Target, a thioesterase: MTHEPTASGAVDERLSDRGTGELATKMGMEITELSAERAVGSIPVEGNRQPVGLLHGGAYVVLAESLGSMAANVHAGPGRYAVGIELSASHSRSATSGRVTGTCTAIHLGGTLTTHEIVLTDDEGRRCSTVRITNMIRERR

Starting minibinder: SEEERVVRMAEAAFQMSLDDRGFVMKQLKKLMERKVKDEKAKERAKKILNESFERVSKELDEEDVEILKAYKDELLAALS

Modelled complex:
């Protein structure tokens, strides 16, 4: 038996099918600022540790990629979308507890390419990683 | 102002690509429920949501407008 969506139930069902952010959710990611020029988010160390107990090096990258991609998609707008085409990361300090915060800022917001830098810091403000990501802006079909 | 940041995030969320919007909208809902308490901030946020919806809807097909409207209505409810 098929139902037409209702206002409350329809939103939850359609949201679950489109852009739910499964990995971001699994990692405990939170976003607190978003624009094309700047984005800020965080992940907990707990639940994202590598085998000896430090924040997994890949977890920095997932947070950074997410922030850069979201910022690029704000730049792209509803008629286009951003595709990550290059990312580099240099990890310089371990994180052992609390949350790691990513601060994403635009280096370049172009018609075809965007470049963002994401600095990842621990709860004491110490730099743990530096990431640069390039997104290509594509037209929707 | 934390409330101002949430309002600016709402503007960004309505401008962004449709493909990544769901997670951002869930984060916004949480922030609006927890951080937007001032009645002036609520009024501004509601105005921005409605204006952004109208502007962006002109660029979307009917199915996507329906989805965006559902997001808007959920965020408006969070500001109640």
């Amino acid at each position: 038996m098929t139902h037409e969506p209702t206002a409350s139930g329809a939103v939850d069902e359609r949201l679950s099918d489109r852009g739910t952010g499964e990995l971001a959710t699994k990692m405990g990611m939170e976003i607190t600022e978003l624009s094309a020029e700047r984005a800020v988010g965080s992940i907990p160390v707990e639940g994202n540790r590598q085998p000896v107990g430090l924040l997994h090096g890949g977890a920095y990258v997932v947070l950074a990629e997410s922030l850069g991609s979201m910022a690029a998609n704000v730049h792209a707008g509803p008629g286009r979308y951003a595709v990550g085409i290059e990312l580099s990361a240099s990890h310089s300090r371990s994180a052992t507890s609390g949350r790691v915060t990513g601060t994403c800022t635009a280096i370049h917001l172009g018609g075809t390419l965007t470049t963002h830098e994401i600095v990842l810091t621990d709860d004491e403000g110490r730099r743990c990683s530096t990431v640069r990501i390039t997104n290509m802006i594509r037209e929707r079909r | 102002s934390e409330e101002e940041r949430v309002v600016r995030m709402a503007e960004a969320a309505f401008q962004m690509s449709l493909d990544d919007r769901g997670f951002v909208m869930k984060q916004l809902k949480k922030l609006m429920e927890r951080k937007v308490k001032d009645e002036k901030a609520k009024e501004r946020a509601k105005k921005i949501l409605n204006e952004s919806f109208e502007r962006v809807s002109k660029e979307l097909d009917e199915e996507d407008v329906e989805i965006l409207k559902a997001y808007k209505d959920e965020l408006l409810a969070a500001l109640s």

All structures here are predicted, and each mutation's effect is inferred from those predictions rather than measured.

## Trial 1: D20Q/E74A

Problem: Binder loop residue D20 hydrogen-bonds to target N73, while E74 in helix 4 rests on target V11, near the like-charged D12. What does D20Q/E74A do?

Solution: Predicted affinity is about unchanged, and the starting design remains the parent. Q20 only grazes target G19, S69 and N73, and A74 grazes V11 and D12. Either the lost contacts matter little, or relief of charge repulsion offsets them.

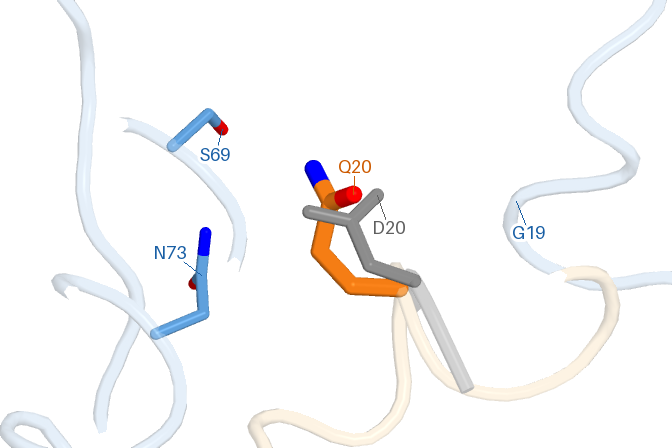
D20Q, with the old side chain in gray, the new one in orange and target G19, S69 and N73 in blue. Throughout, dashed lines are the polar contacts of just the one model drawn; only those that persist from model to model count as bonds in the text.

## Trial 2: Q15N/L49I

Problem: Binder Q15 in helix 1 brushes target N73, V74, G77 and P78, and L49 in helix 3 has no consistent target contact. How does Q15N/L49I fare?

Solution: The modelled interaction gets stronger, and this design becomes the parent. N15 lightly touches target V74, G77 and P78, I49 stays off the interface, and binder M9 gains packing against target E33. A subtle adjustment of the helices may help, but neither mutation can be credited alone.

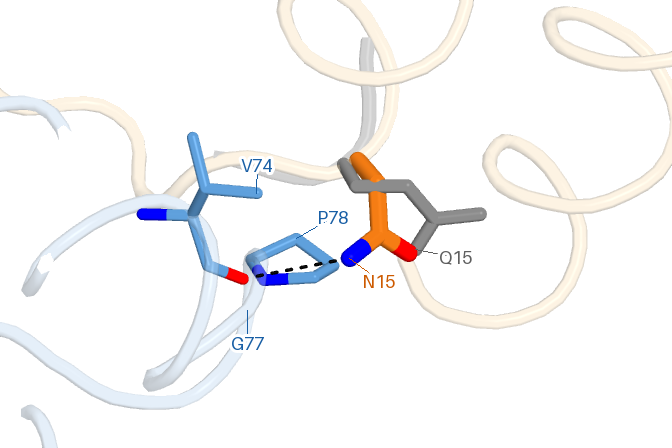
Q15N beside target V74, G77 and P78.

## Trial 3: F23V/E66D

Problem: In helix 2, binder F23 lies against target G21, A24, M29, I31 and M70. In helix 4, E66 skims target R14. What follows from F23V/E66D?

Solution: Predicted affinity decreases sharply, so the parent stays. V23 keeps only target G21, and D66 brushes target V11. Valine is probably too small to cover the hydrophobic patch under the ring, and new hydrogen bonds from binder R5 and Q27 to the target backbone do not compensate.

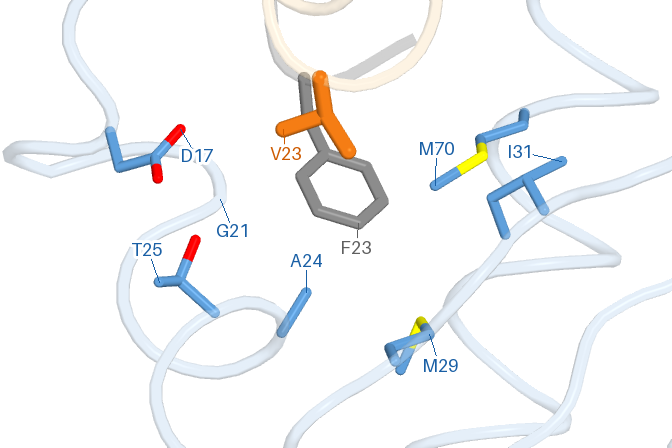
F23V among target G21, A24, M29, I31 and M70.

## Trial 4: V24Y/E66Q

Problem: Binder V24 in helix 2 sits against target L34 and M70, while E66 hardly reaches target R14. What is the effect of V24Y/E66Q?

Solution: By the model, the variant is far less likely to bind, and it is dropped. It cannot be placed reliably on the target, so its contacts are unknown. Tyrosine may be too bulky for the space valine fills.

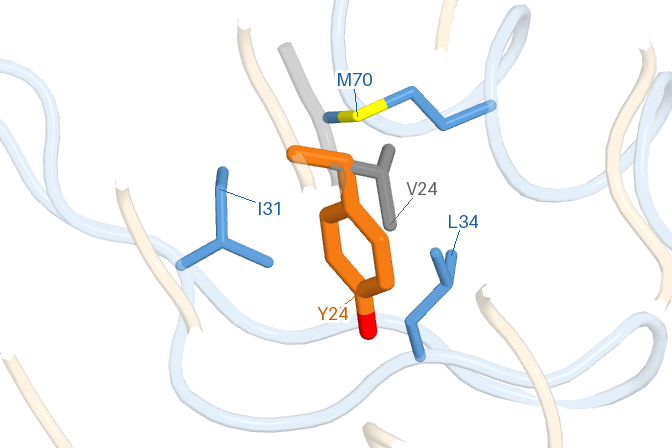
V24Y with target I31, L34 and M70.

## Trial 5: N15H/A70G

Problem: Binder N15 lightly touches target V74, G77 and P78, and A70 in helix 4 leans on target L15. What happens with N15H/A70G?

Solution: The predicted effect is neutral, and the parent is kept. H15 lies against target V74 and G77 and hydrogen-bonds to the V74 backbone. However, binder G70 and Y71 lose their packing with target L15, M9 with target E33, and D19 loses its salt bridge to target R140. Gains and losses may cancel.

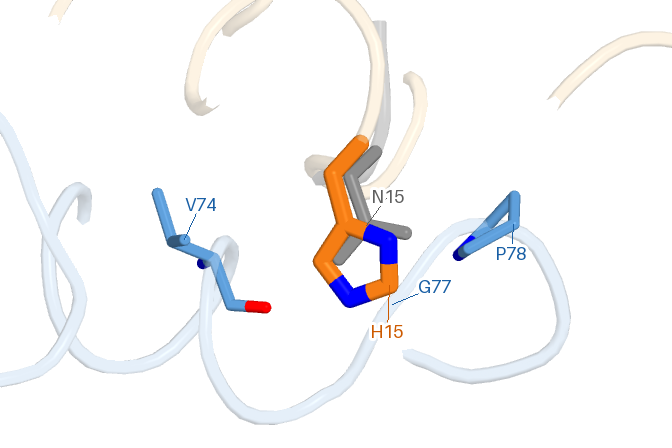
N15H next to target V74, G77 and P78.

## Trial 6: R21A/L31I

Problem: In binder helix 2, R21 grazes target P78 and L31 rests on target T32. How does R21A/L31I compare with the parent?

Solution: The modelled interaction gets much weaker, and both mutations are discarded. A21 has no lasting contact, and binder I31 only skims target I31 and T32. Binder M16 gains target L34, but M9 loses target E33 and S17 loses its backbone hydrogen bond to target N73. A loosened loop could explain the drop, though either mutation may be responsible.

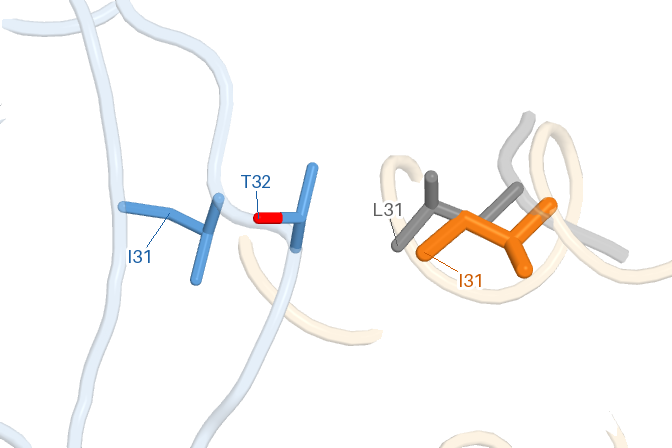
L31I near target I31 and T32.

## Trial 7: D19M/L60F

Problem: In the binder's loops, D19 forms a salt bridge with target R140 and L60 brushes target P78. What does D19M/L60F bring?

Solution: Predicted affinity decreases, leaving the parent in place. M19 merely grazes target N73. Binder F60 and E59 now press against target P78, while binder V56 loses that contact. This rearranged packing probably fails to make up for the missing salt bridge.

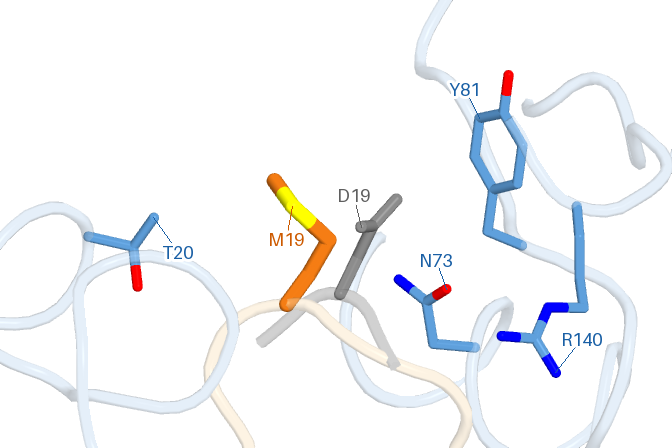
D19M with target T20, N73, Y81 and R140.

## Trial 8: L18F/E59I

Problem: Binder loop residue L18 skims target P78 and R140, and E59 in helix 3 just reaches the same proline. What comes of L18F/E59I?

Solution: The modelled interaction is about as strong as before, and neither mutation is kept. F18 finds no stable partner, I59 settles against target P78, and binder M9 loses target E33. Extra hydrophobic contact at the proline seems to offer little.

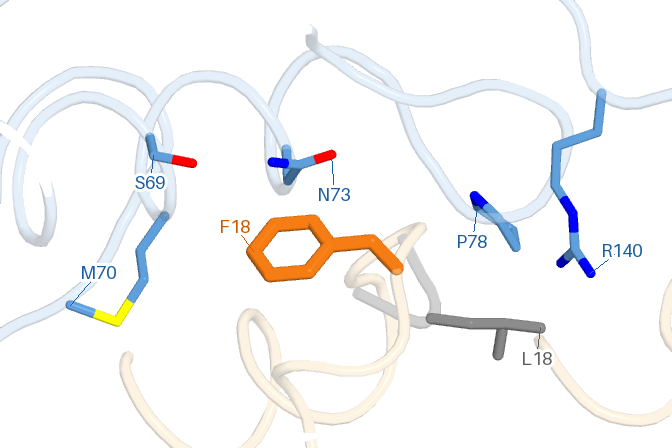
L18F with target N73, P78 and R140.

## Trial 9: M9V/V24M

Problem: Binder M9 in helix 1 lies across target strand residues I31, E33 and L34, and V24 meets target L34 and M70. How does M9V/V24M turn out?

Solution: The predicted effect is strongly negative, so the parent stands. No dependable binding arrangement emerges. Shortening one side chain while lengthening the other may spoil the fit around target L34, but their effects cannot be separated.

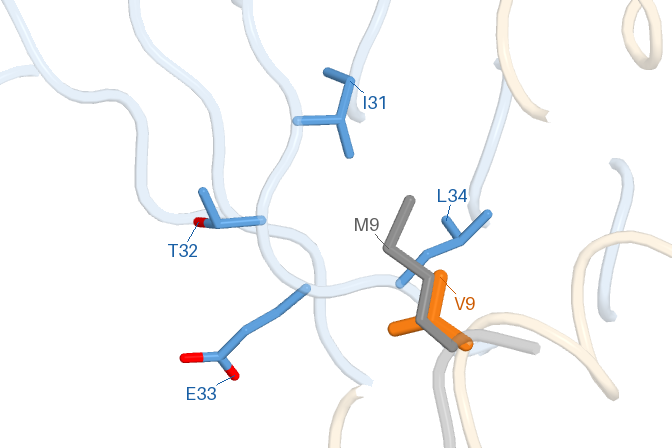
M9V, with the variant laid onto the parent's pose, beside target I31, T32, E33 and L34.

## Trial 10: Q27W/E66L

Problem: Binder Q27 in helix 2 contacts target E30 and I31 and hydrogen-bonds to the I31 backbone. Binder E66 brushes target R14. What does Q27W/E66L change?

Solution: Predicted affinity decreases greatly, and the variant is set aside. W27 keeps target E30 and bonds to the M29 backbone but gives up I31. L66 grazes target V11, and binder S17 loses packing with target N73. The slender glutamine likely fits this strand better than a rigid indole.

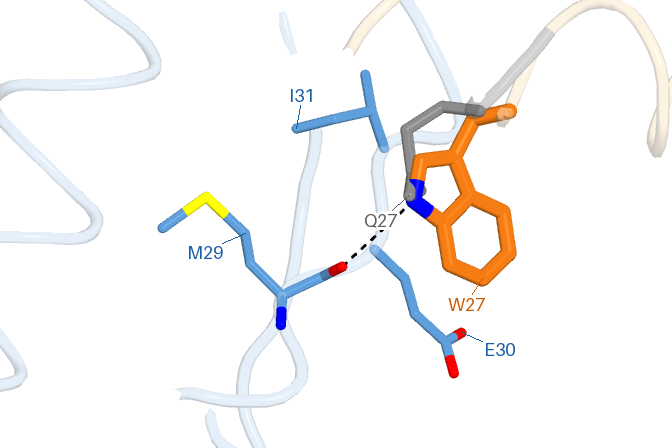
Q27W against target M29, E30 and I31.

## Trial 11: R5V/E74R

Problem: Binder R5 in helix 1 lies against target E33 and forms a salt bridge with it, while E74 skims target L15. What results from R5V/E74R?

Solution: By the model, binding is about equally likely, and the parent is retained. V5 still contacts target E33 without the salt bridge, and R74 rests on target L15. The charge pair appears dispensable, unless the new packing masks its loss.

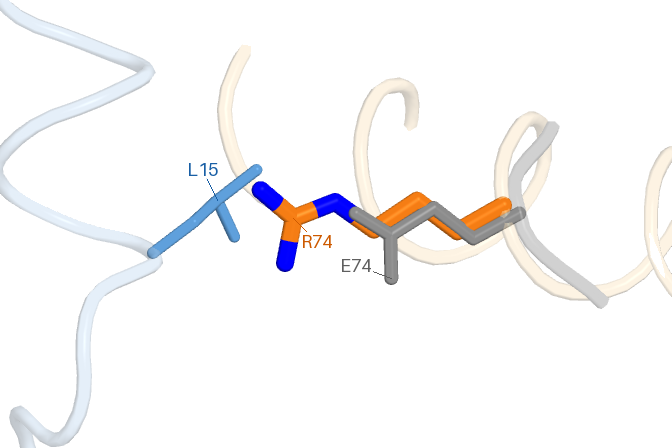
E74R beside target L15.

## Trial 12: M9F/R21N

Problem: Binder M9 covers target I31, E33 and L34, and R21 lightly touches target P78. How does the design respond to M9F/R21N?

Solution: The modelled interaction gets weaker, and the pair is not adopted. F9 adds target T32 to methionine's contacts, and N21 brushes target T20. The binder shifts, bringing its R8 to target S35 and E37 and its A70 to target A7. Meanwhile M16 and S17 lose contacts with target N73, including the backbone hydrogen bond, which may outweigh the gains.

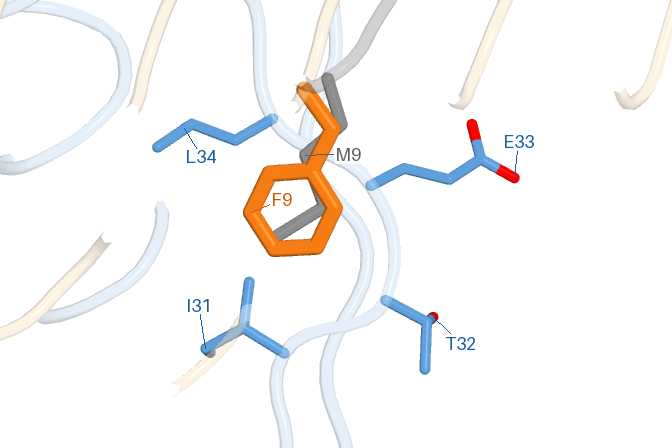
M9F over target I31, T32, E33 and L34.

## Trial 13: L31E/I67V

Problem: Binder L31 leans on target T32, and I67 in helix 4 grazes target R14 and L15. What does L31E/I67V do?

Solution: Predicted affinity holds roughly steady, and the parent is unchanged. Both new residues keep the old contacts. Binder R5 trades its salt bridge for a hydrogen bond to the target T32 backbone, and M9 loses target E33. Position 31 apparently need not be hydrophobic.

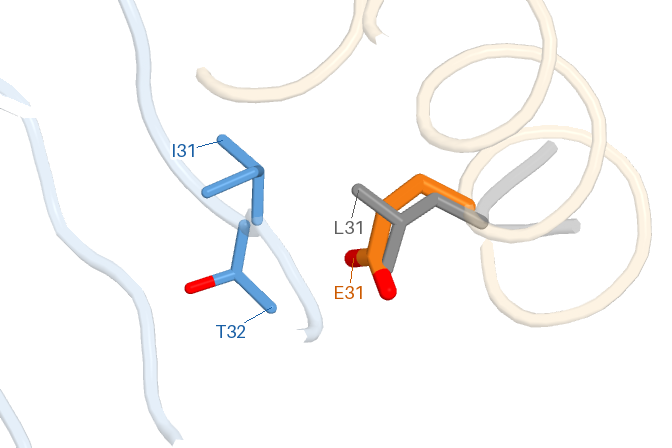
L31E next to target I31 and T32.

## Trial 14: S17N/L31W

Problem: Binder loop residue S17 nestles against target N73 and Y81, with hydrogen bonding to N73 that includes a backbone-to-backbone link. Binder L31 contacts target T32. What happens with S17N/L31W?

Solution: The predicted effect is large and negative, and the parent stays. N17 lies against target R140 instead, W31 has no persistent contact, and binder M9 loses target E33. A small serine probably lets the two backbones approach closely, although the tryptophan may share the blame.

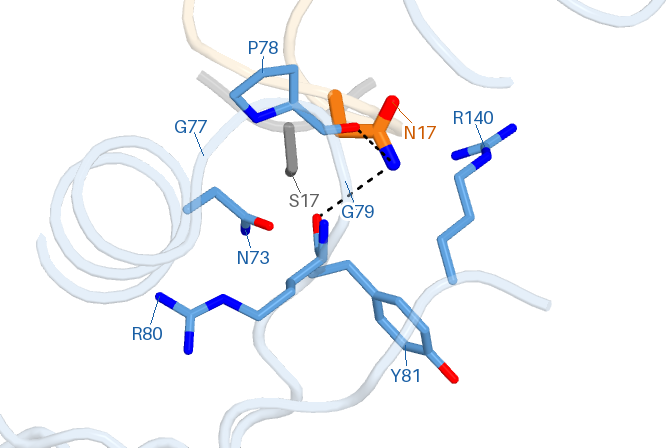
S17N among target N73, Y81 and R140.

## Trial 15: M9F/L18K

Problem: Binder M9 rests on target I31, E33 and L34, while L18 just reaches target P78 and R140. How does M9F/L18K fare?

Solution: Predicted affinity increases, making this the new parent. F9 spans target I31 through L34, and K18 lies along target R18 and R140 despite their like charges. Broader packing by the ring and the long lysine chain may outweigh the repulsion. M9F also appears in the unfavorable trial 12, so the accompanying mutation matters, and neither change here is tested alone.

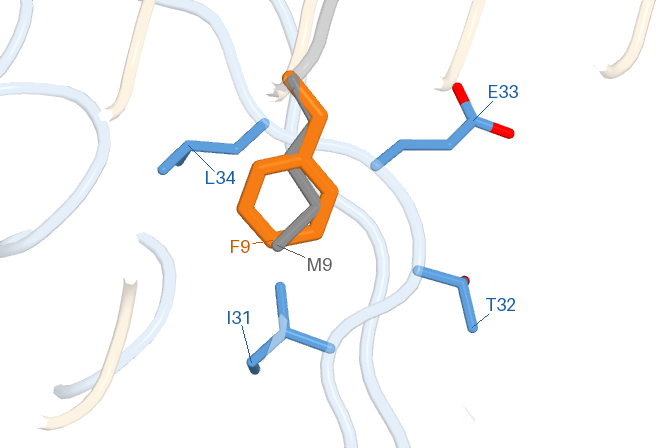
M9F with target I31, T32, E33 and L34.

## Trial 16: D20I/A70E

Problem: In this parent, binder D20 brushes target R18, G19, S69 and N73, and A70 has no regular target contact. What follows from D20I/A70E?

Solution: The variant is less likely to bind, by the model, and is dropped. I20 meets target M70 and N73, while E70 contacts target V11 and forms a salt bridge with R14. The binder shifts: S17 exchanges a hydrogen bond to target R140 for one to N73, and F23 loses target M29. The new contacts may pull the binder away from a better fit.

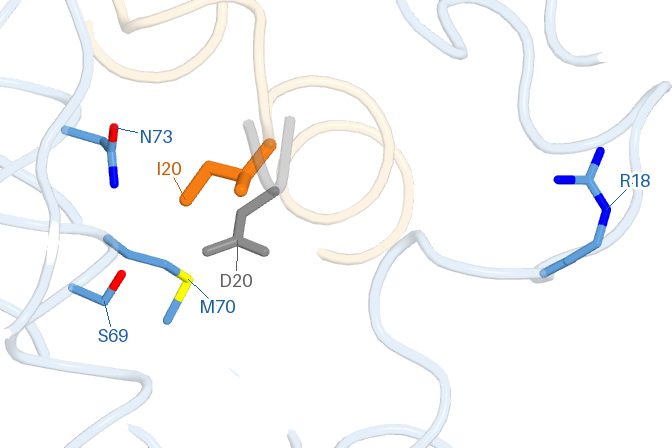
D20I near target R18, S69, M70 and N73.

## What the predictions favor

The best design carries M9F/Q15N/L18K/L49I. Its interface is confidently modelled, and its predicted affinity is far above that of the starting design.

Final sequence: SEEERVVRFAEAAFNMSKDDRGFVMKQLKKLMERKVKDEKAKERAKKIINESFERVSKELDEEDVEILKAYKDELLAALS

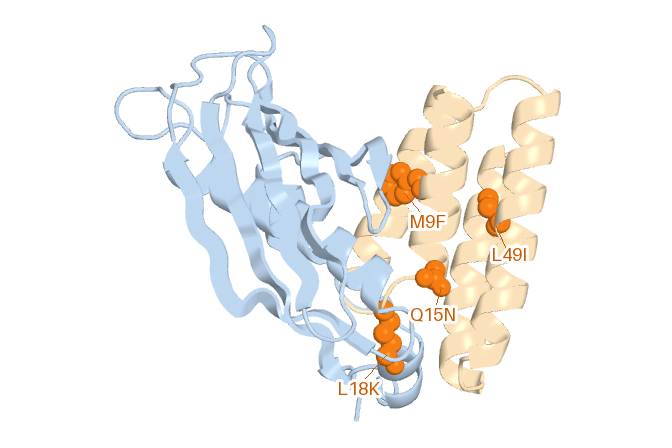
The final complex, with the target in pale blue, the binder in pale orange and side chains that differ from the start as orange spheres.

The predictions favor a hydrophobic center fitted to target M29, I31, L34 and M70. On the binder, this means phenylalanine at 23, a compact valine at 24 and a large nonpolar residue at 9, with Q27 hydrogen-bonding to the target strand alongside. Binder A12 and M16 cover target V74, though neither is varied.

They also favor a binder loop held close to target N73 and R140, with a small serine at 17, an acidic residue at 19 and, together with F9, lysine at 18. Binder positions 5, 59, 67 and 74 appear tolerant, and 31 accepts glutamate.

Because the mutations come in pairs, the cautions are inferences. The predictions argue against shrinking binder F23, enlarging V24 or Q27, replacing S17, D19 or R21, and adding peripheral contacts at the expense of the central patch or the loop.